The starting design was a 113-residue nanobody directed against holo-[acyl-carrier-protein] synthase from Gammaproteobacteria.

Target: MIVGIGSDLVHISRIEAVLERQGEAFAKRILRSEEFETFCQKNNPRQRAAFLAKRFAAKEALSKALKTGIGKVSWQHILVSNTASGAPEMTLSDEALKVFSTLGAKNIHLSLSDEQDMALAFVVLSA

Starting nanobody: EVQLVESGGGVVQPGGSLRLSCVASRIDTGLFQMAWYRQTPGNQRDWLATINFDDYPFYADSVKGRFTVSRDNAKNTVYLQMNSLRPEDTALYYCRDEILDYWGQGTLVTVSS

Modelled complex:
Amino acid sequence: MIVGIGSDLVHISRIEAVLERQGEAFAKRILRSEEFETFCQKNNPRQRAAFLAKRFAAKEALSKALKTGIGKVSWQHILVSNTASGAPEMTLSDEALKVFSTLGAKNIHLSLSDEQDMALAFVVLSA
Amino acid sequence: EVQLVESGGGVVQPGGSLRLSCVASRIDTGLFQMAWYRQTPGNQRDWLATINFDDYPFYADSVKGRFTVSRDNAKNTVYLQMNSLRPEDTALYYCRDEILDYWGQGTLVTVSS
């Protein structure tokens, strides 16, 4: 049974512009330390911006699926990682985990895509 | 440097209404995601509402149905319309930029007879 759904689209160039202006502080706000390590390993600014845009979109989509947005649920409560096969997955902590549990959710389904200047995330929460 | 300035607080009777404003300066409106919080003495700031960059609103259960968050991008301003106010809504109200983690100085709302 689906208990929540959310999607988000973001322009990679908008993320890139904020990175140029605000630097690593912006990235560290959105990313957990584990994600930030991967971000720093990207070869160029555009690849860093694309990585961050996908994480931003994923966390926005998850916050929509939780029906809370970002606020009570923080960017830091959400970790996006990859399985051994390379598929993206999400791990929740703190307030995000509490809301997830209160909704009766058991599983998180995440799909990420990017094309040219767009990053897309799609999140489904199932019981 | 980003500056957030709240206004519109004041004294109002129970059941009354107030509209708070948060004017933002030097923020890239393309990633402008704003939230409202409130704080009573000795307590943590409580999240109330968020408006994301797509103008989609989210609310805490305690204010859902009574408060409405909105935005006027032409004025770089975020609003909190507060209706059916109760004495327990008395607090210092803050806006926050959830992308860049900046806070305003707060505006005081007092709900009393």
């Amino acid at each position: 049974m689906i208990v929540g759904i959310g999607s988000d689209l973001v322009h990679i160039s908008r993320i890139e512009a904020v990175l140029e202006r605000q630097g690593e502080a912006f990235a560290k706000r959105i990313l957990r330390s584990e994600e930030f390590e991967t971000f720093c390993q990207k070869n160029n600014p555009r690849q860093r911006a694309a990585f961050l845009a996908k994480r931003f979109a994923a966390k926005e989509a998850l916050s929509k699926a939780l029906k809370t947005g970002i606020g009570k649920v923080s960017w830091q409560h959400i970790l996006v990682s990859n399985t051994a096969s390379g598929a993206p997955e999400m791990t929740l902590s703190d307030e995000a985990l509490k809301v997830f549990s209160t909704l009766g959710a058991k599983n998180i389904h995440l799909s990420l895509s990017d094309e040219q200047d767009m990053a897309l995330a799609f999140v489904v929460l199932s019981a | 440097e980003v500056q957030l300035v709240e206004s519109g607080g004041g004294v109002v009777q129970p059941g009354g209404s107030l509209r708070l404003s948060c004017v933002a300066s030097r923020i890239d409106t393309g990633l402008f995601q704003m939230a409202w919080y409130r704080q009573t003495p000795g307590n943590q700031r409580d999240w109330l509402a968020t408006i994301n960059f797509d103008d989609y609103p989210f609310y805490a259960d305690s204010v859902k149905g009574r408060f409405t968050v909105s935005r006027d991008n032409a004025k770089n301003t975020v609003y909190l319309q507060m209706n059916s106010l109760r004495p327990e809504d008395t607090a210092l109200y803050y806006c926050r930029d959830e992308i860049l983690d900046y806070w305003g100085q707060g505006t005081l709302v007092t709900v009393s007879s």

All structures and outcomes here were computational predictions, untested by experiment. Residues are numbered sequentially along each chain, not by an antibody scheme.

The nanobody sat against the target with all three CDR loops and part of its framework. CDR1 lay along the helix bearing target R14 and V18, while CDR2 reached toward target D8, F56, E60 and K64. CDR3 met target Q22, F26, R29 and W75, and framework residues Y37 and W47 rested on the target loop running from K67 to K72. Each mutant was compared with the reference, the best design up to that point, which was initially this one.

## Mutant 1: T50L

The CDR2 replacement T50L ranked worse than the starting design. Threonine had packed against target I70 and hydrogen-bonded to its backbone, whereas the mutant could not be placed reliably on the target. Leucine is larger and has no hydroxyl, so it may have both crowded the loop and forfeited the bond.

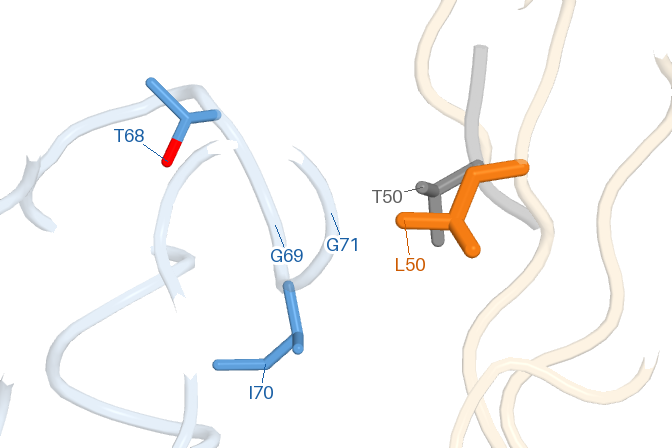
T50L beside target T68, G69, I70 and G71, with the old side chain gray, the new one orange and target residues blue. Throughout, dashed lines are the polar contacts of just the one model drawn; the text goes by what most predictions agree on, which may be fewer bonds.

## Mutant 2: D101E

Lengthening a CDR3 side chain with D101E was predicted to diminish binding. Glutamate kept the packing on target R29, added a salt bridge to it, and came with new CDR1 contacts to target Q22 and F26. However, binder Y37, W47 and T50 each lost a contact with target G71 or I70, which may have outweighed those gains.

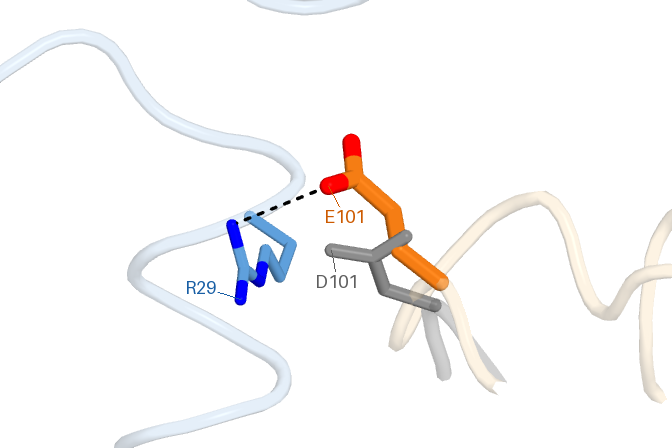
D101E next to target R29.

## Mutant 3: G30R and E98Q

G30R in CDR1, combined with E98Q in CDR3, came out behind in the prediction. Arginine lost glycine's backbone hydrogen bond to target R14, perhaps through charge repulsion. Glutamine gave up glutamate's bonds to target R29 and W75 and bonded to the backbone of target I70 instead. Binder D101 took over the R29 salt bridge, but binder Y37 and T50 again lost contacts. Neither replacement could be blamed individually.

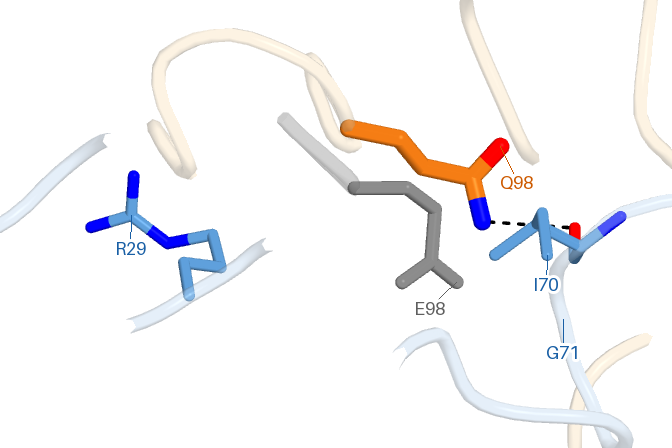
E98Q with target R29, I70 and G71.

## Mutant 4: G30A and L31G

The CDR1 pair G30A and L31G scored level with the reference and was not kept. Leucine had packed on target R14 and V18, while glycine only grazed R14. Alanine lost the backbone bond at position 30 but packed on target V18, possibly compensating for the missing leucine.

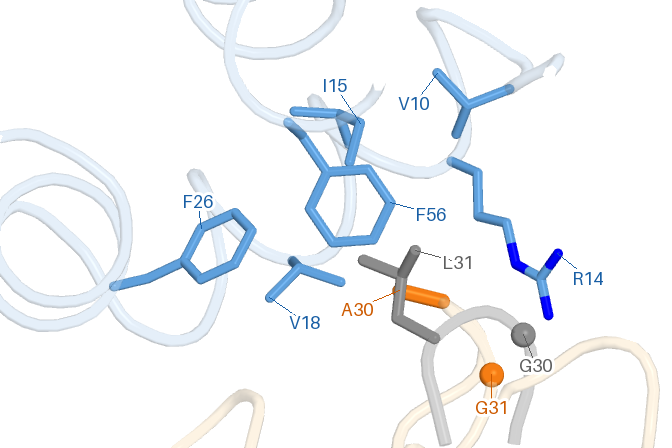
L31G and G30A amid target V10, R14, I15, V18, F26 and F56.

## Mutant 5: Y56S and L100T

Together, Y56S in CDR2 and L100T in CDR3 were predicted to boost binding, and this mutant became the reference. Binder Y56 had made no consistent contact, and serine merely brushed target K64. Threonine touched target Q22 more lightly than leucine had. Elsewhere, binder T29 gained packing on target V18, and binder D101 formed a salt bridge with target R29. The smaller side chains may have let the loops settle, though their separate contributions were unknown.

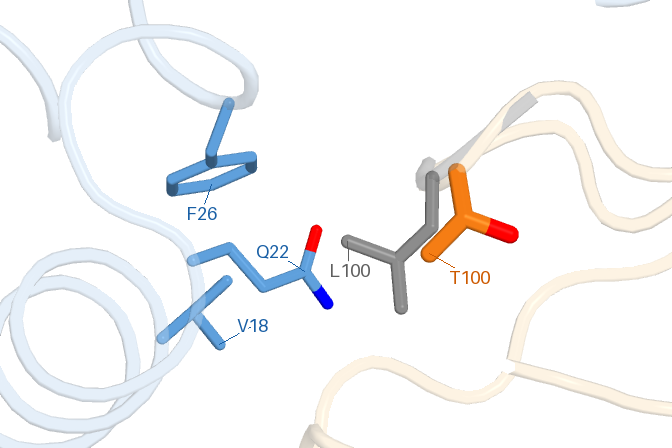
L100T near target V18, Q22 and F26.

## Mutant 6: G30K and F58D

The mutant carrying G30K and the CDR2 replacement F58D ranked far worse. No dependable pose emerged. Binder F58 had spread its ring across target K64, K67, T68 and G69, a surface that a short carboxylate could hardly cover. Lysine also brought positive charge to a position that had bonded to target R14, so either change could have contributed.

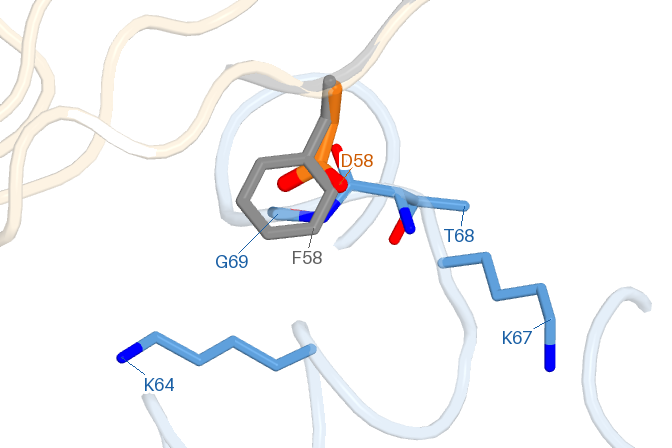
F58D, with the mutant overlaid on the earlier pose, against target K64, K67, T68 and G69.

## Mutant 7: G30D and F53Y

G30D together with F53Y in CDR2 scored above the reference, and both were carried forward. Aspartate retained the backbone bond to target R14 and added a salt bridge with it. Tyrosine preserved the ring's packing on target D8, V10, F56 and E60, and added hydrogen bonds to target D8 and the backbone of target L9. Both offered polar partners to groups already nearby, a plausible source of their joint gain.

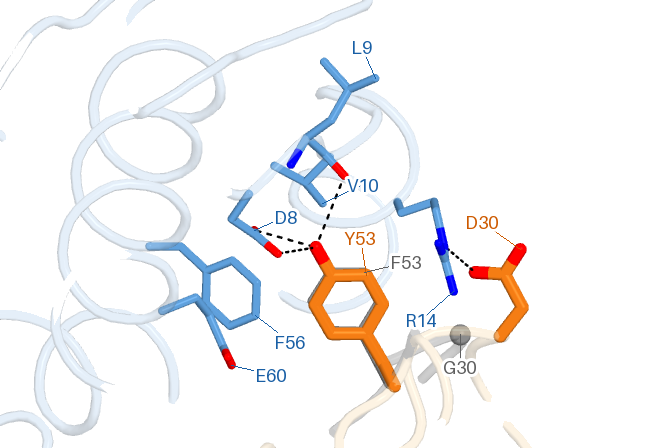
F53Y and G30D with target D8, L9, V10, R14, F56 and E60.

## Mutant 8: T50M and F58D

Pairing T50M with F58D put the design far behind in the prediction. The model found no convincing arrangement for the complex. Methionine, like leucine earlier, lacked threonine's hydroxyl for bonding to the backbone of target I70, and aspartate again removed the ring covering target K64 and K67 to G69. Two neighboring supports were probably lost at once.

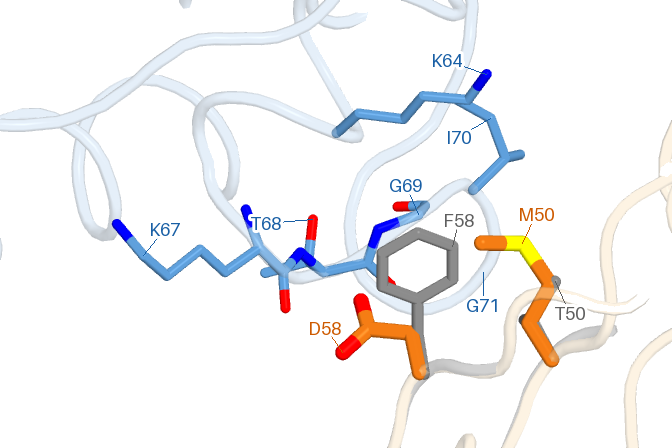
F58D and T50M, with the mutant overlaid on the earlier pose, beside target K64 and K67 to G71.

## Mutant 9: Y53L

On its own, Y53L scored below the reference. Leucine packed only on target F56, losing tyrosine's hydrogen bonds and its packing on target D8, V10 and E60. The salt bridge between binder D30 and target R14 also disappeared. Hydrophobicity alone seemed insufficient at this partly polar site, which suited the reach and hydroxyl of tyrosine.

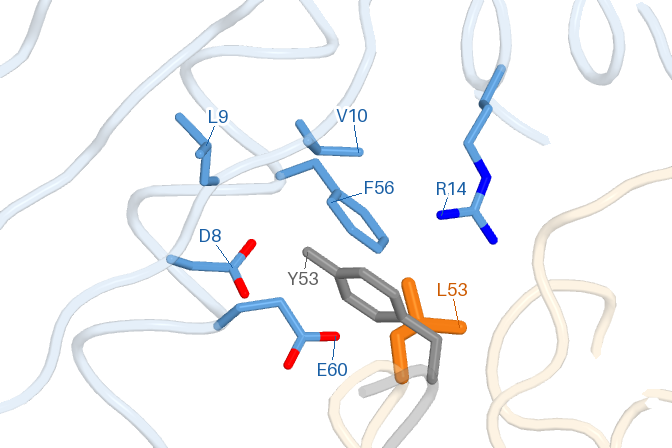
Y53L among target D8, L9, V10, R14, F56 and E60.

## Mutant 10: F58H and I99R

F58H with the CDR3 replacement I99R was predicted to diminish binding sharply. The pose became too uncertain to assign contacts. Isoleucine had nestled against target F26 and F56, an aromatic patch likely to be inhospitable to a charged arginine. Histidine kept a ring at position 58, though a smaller and more polar one, and its share of the loss was unresolved.

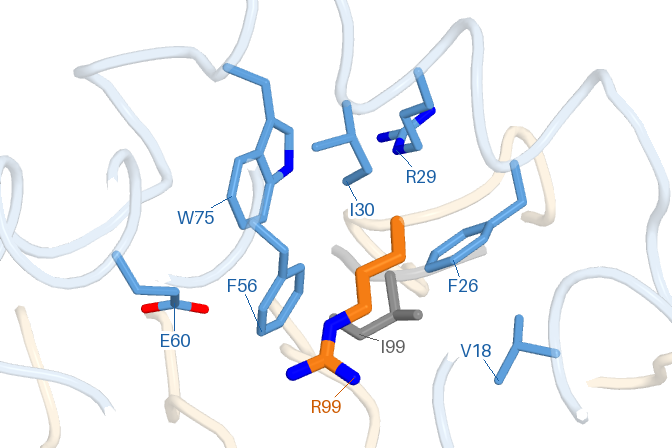
I99R among target V18, F26, R29, I30, F56, E60 and W75.

## Mutant 11: L31H and T100I

With L31H and T100I, the nanobody scored far below the reference. Leucine had by now been packing on target V18 and F56, but histidine only skimmed target R14. Isoleucine packed on target Q22, as threonine had in this reference. Binder F32 gained contact with target R14, and binder E98 lost its backbone bond to target W75. The larger contact change pointed toward position 31, without isolating it.

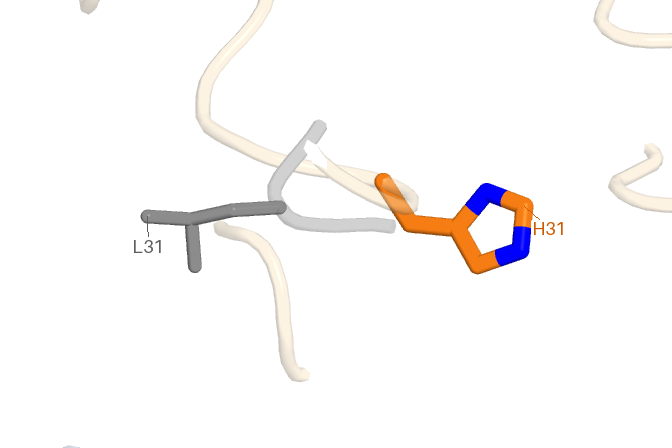
L31H, with the old binder overlaid on the new pose and no target residue close enough to be drawn.

## Mutant 12: T29V

The CDR1 replacement T29V left the ranking essentially unchanged, so threonine stayed. It had packed on target V18, whereas the similarly shaped valine made only a glancing contact with target R14. That packing appeared to be dispensable.

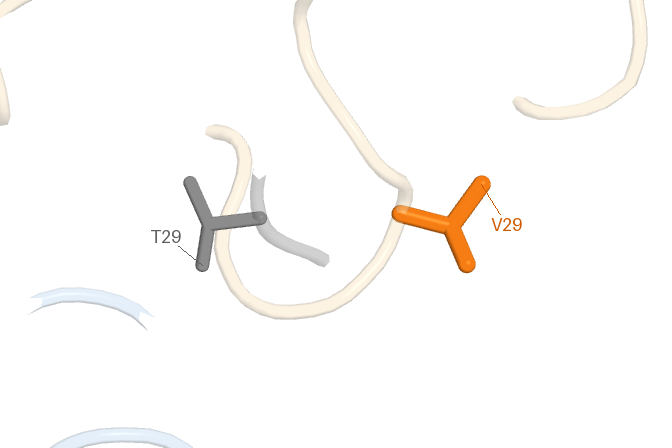
T29V, with the old binder overlaid on the new pose and no target residue near enough to be shown.

## Mutant 13: L31I and F58L

Two conservative replacements, L31I and F58L, came out far behind in the prediction. Although both were hydrophobic, the mutant had no trustworthy pose. Isoleucine branches closer to the backbone and may have fitted target V18 and F56 poorly, while leucine lacked the flat face that binder F58 had laid on the target loop. Every mutant altering F58 had now lost its pose, though always alongside a second replacement.

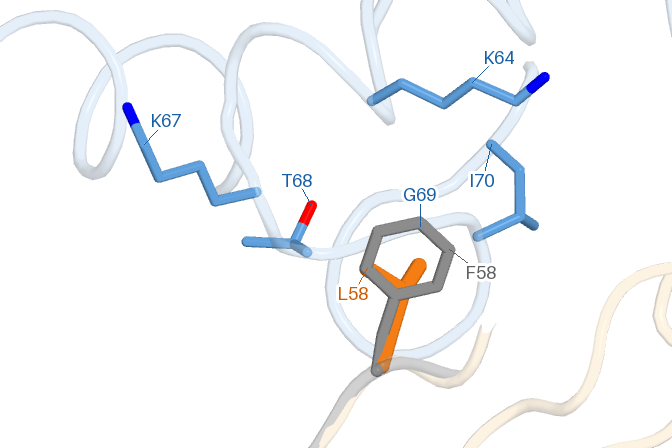
F58L, with the mutant overlaid on the earlier pose, near target K64 and K67 to I70.

## Mutant 14: L31N

L31N alone ranked far worse than the reference. Asparagine left target V18 and F56, instead packing on target R14 and forming a backbone bond with it. Binder Q33 gained contact with target I70, but binder D28, T29 and D30 lost contacts with target R21, V18 and R14, respectively. Glycine had been tolerated here alongside G30A in the starting design, so the cost may have come from a polar side chain displacing CDR1, beyond the simple loss of leucine.

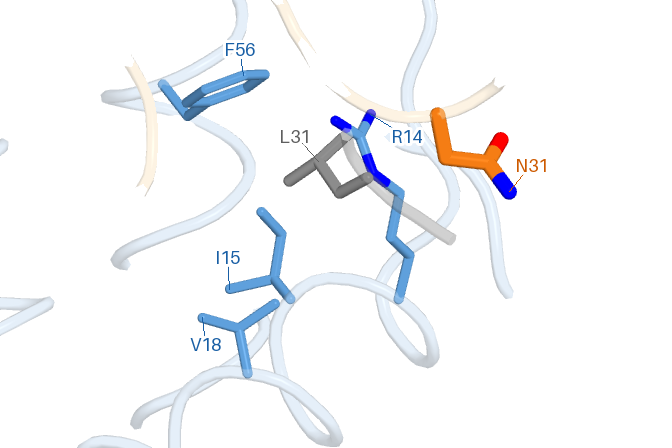
L31N with target R14, I15, V18 and F56.

## Mutant 15: D30W and E98D

A large drop in predicted binding followed D30W and E98D. Tryptophan packed on target R14 but lost both the salt bridge and the backbone bond, and CDR1 shifted, with binder L31 leaving target F56. Aspartate at position 98 still packed on target I70 and hydrogen-bonded to target W75, but lost both of glutamate's bonds to target R29. Either disturbance could have driven the result.

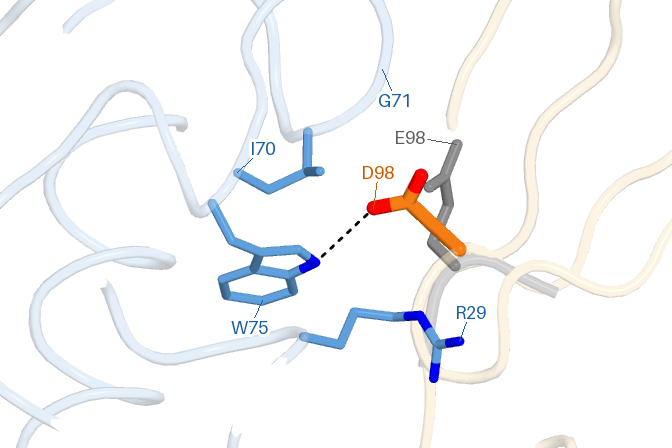
E98D beside target R29, I70, G71 and W75.

## Mutant 16: E98L

E98L came out ahead in the prediction and became the new reference. Leucine gave up the salt bridge to target R29 and the backbone bond to target W75, and binder T100 lost its packing on target Q22. However, leucine kept the backbone bond to R29 and extended its packing from target I70 to G71 and W75. This site apparently valued nonpolar packing over charge, which neither glutamine nor aspartate had supplied to the same extent.

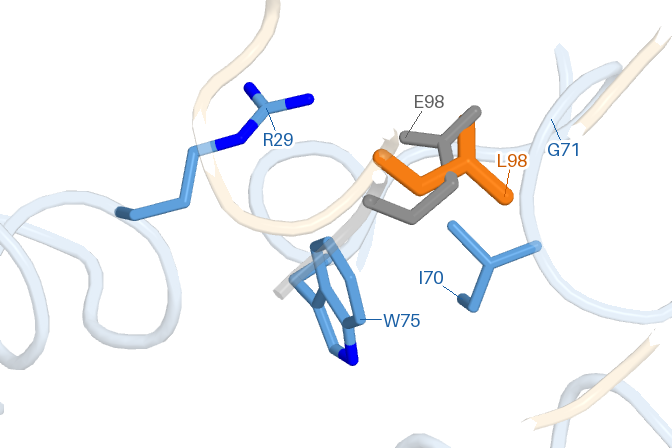
E98L beside target R29, I70, G71 and W75.

## Mutant 17: T100S

T100S scored about even with the reference and was not adopted. Threonine had only lightly touched target Q22, and serine made similarly faint contacts with target Q22 and R29, while binder Y53 gained packing on target V10. The threonine methyl group seemed to matter little.

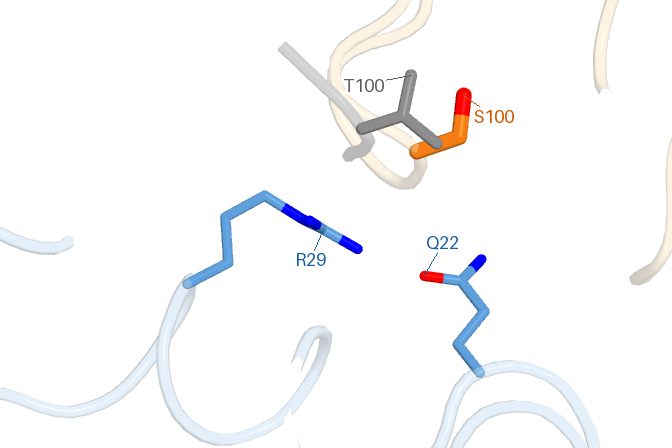
T100S near target Q22 and R29.

## The final design

Mutant 16 was the best overall and ranked far better than the start, with a confidently predicted interface. It carried G30D, F53Y, Y56S, E98L and L100T.

Final nanobody: EVQLVESGGGVVQPGGSLRLSCVASRIDTDLFQMAWYRQTPGNQRDWLATINYDDSPFYADSVKGRFTVSRDNAKNTVYLQMNSLRPEDTALYYCRDLITDYWGQGTLVTVSS

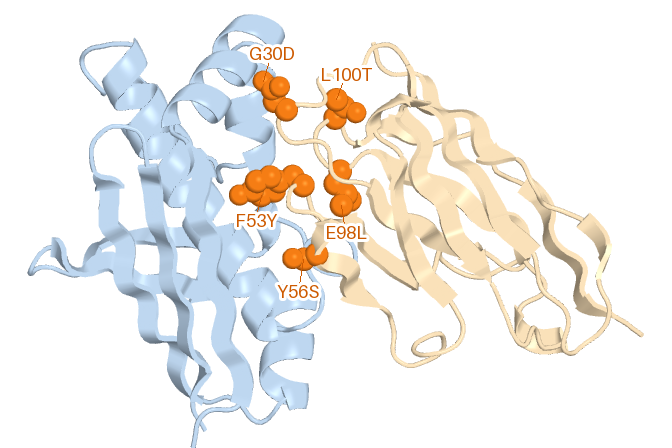
The whole final complex, with the target pale blue, the binder pale orange and side chains that differ from the start as orange spheres.

## What the target wanted

The predictions favored nonpolar side chains on the target's hydrophobic surfaces: binder L31 on target V18 and F56, binder L98 on target I70, G71 and W75, and binder I99 on target F26 and W75. Tyrosine suited binder position 53, packing on target F56 and E60 while hydrogen-bonding to target D8. The target's K67 to K72 loop was held by the binder's small, polar T50 and aromatic Y37, W47 and F58.

Around these, binder D28, D54 and D101 formed salt bridges with target R21, K64 and R29, and binder Q33 and N52 hydrogen-bonded to target E60. Aspartate was favored at binder position 30 beside target R14, although only its backbone bond persisted in the final model. Binder positions 29 and 100 tolerated small changes.

The clearest things to avoid, from single replacements, were asparagine at binder position 31, leucine at 50 or 53, and glutamate at 101. Paired replacements also argued, less directly, against replacing binder F58, placing a charge at 99, or putting basic or bulky residues at 30. Overall, the predictions favored close packing and preserved backbone hydrogen bonds over a salt bridge gained at their expense.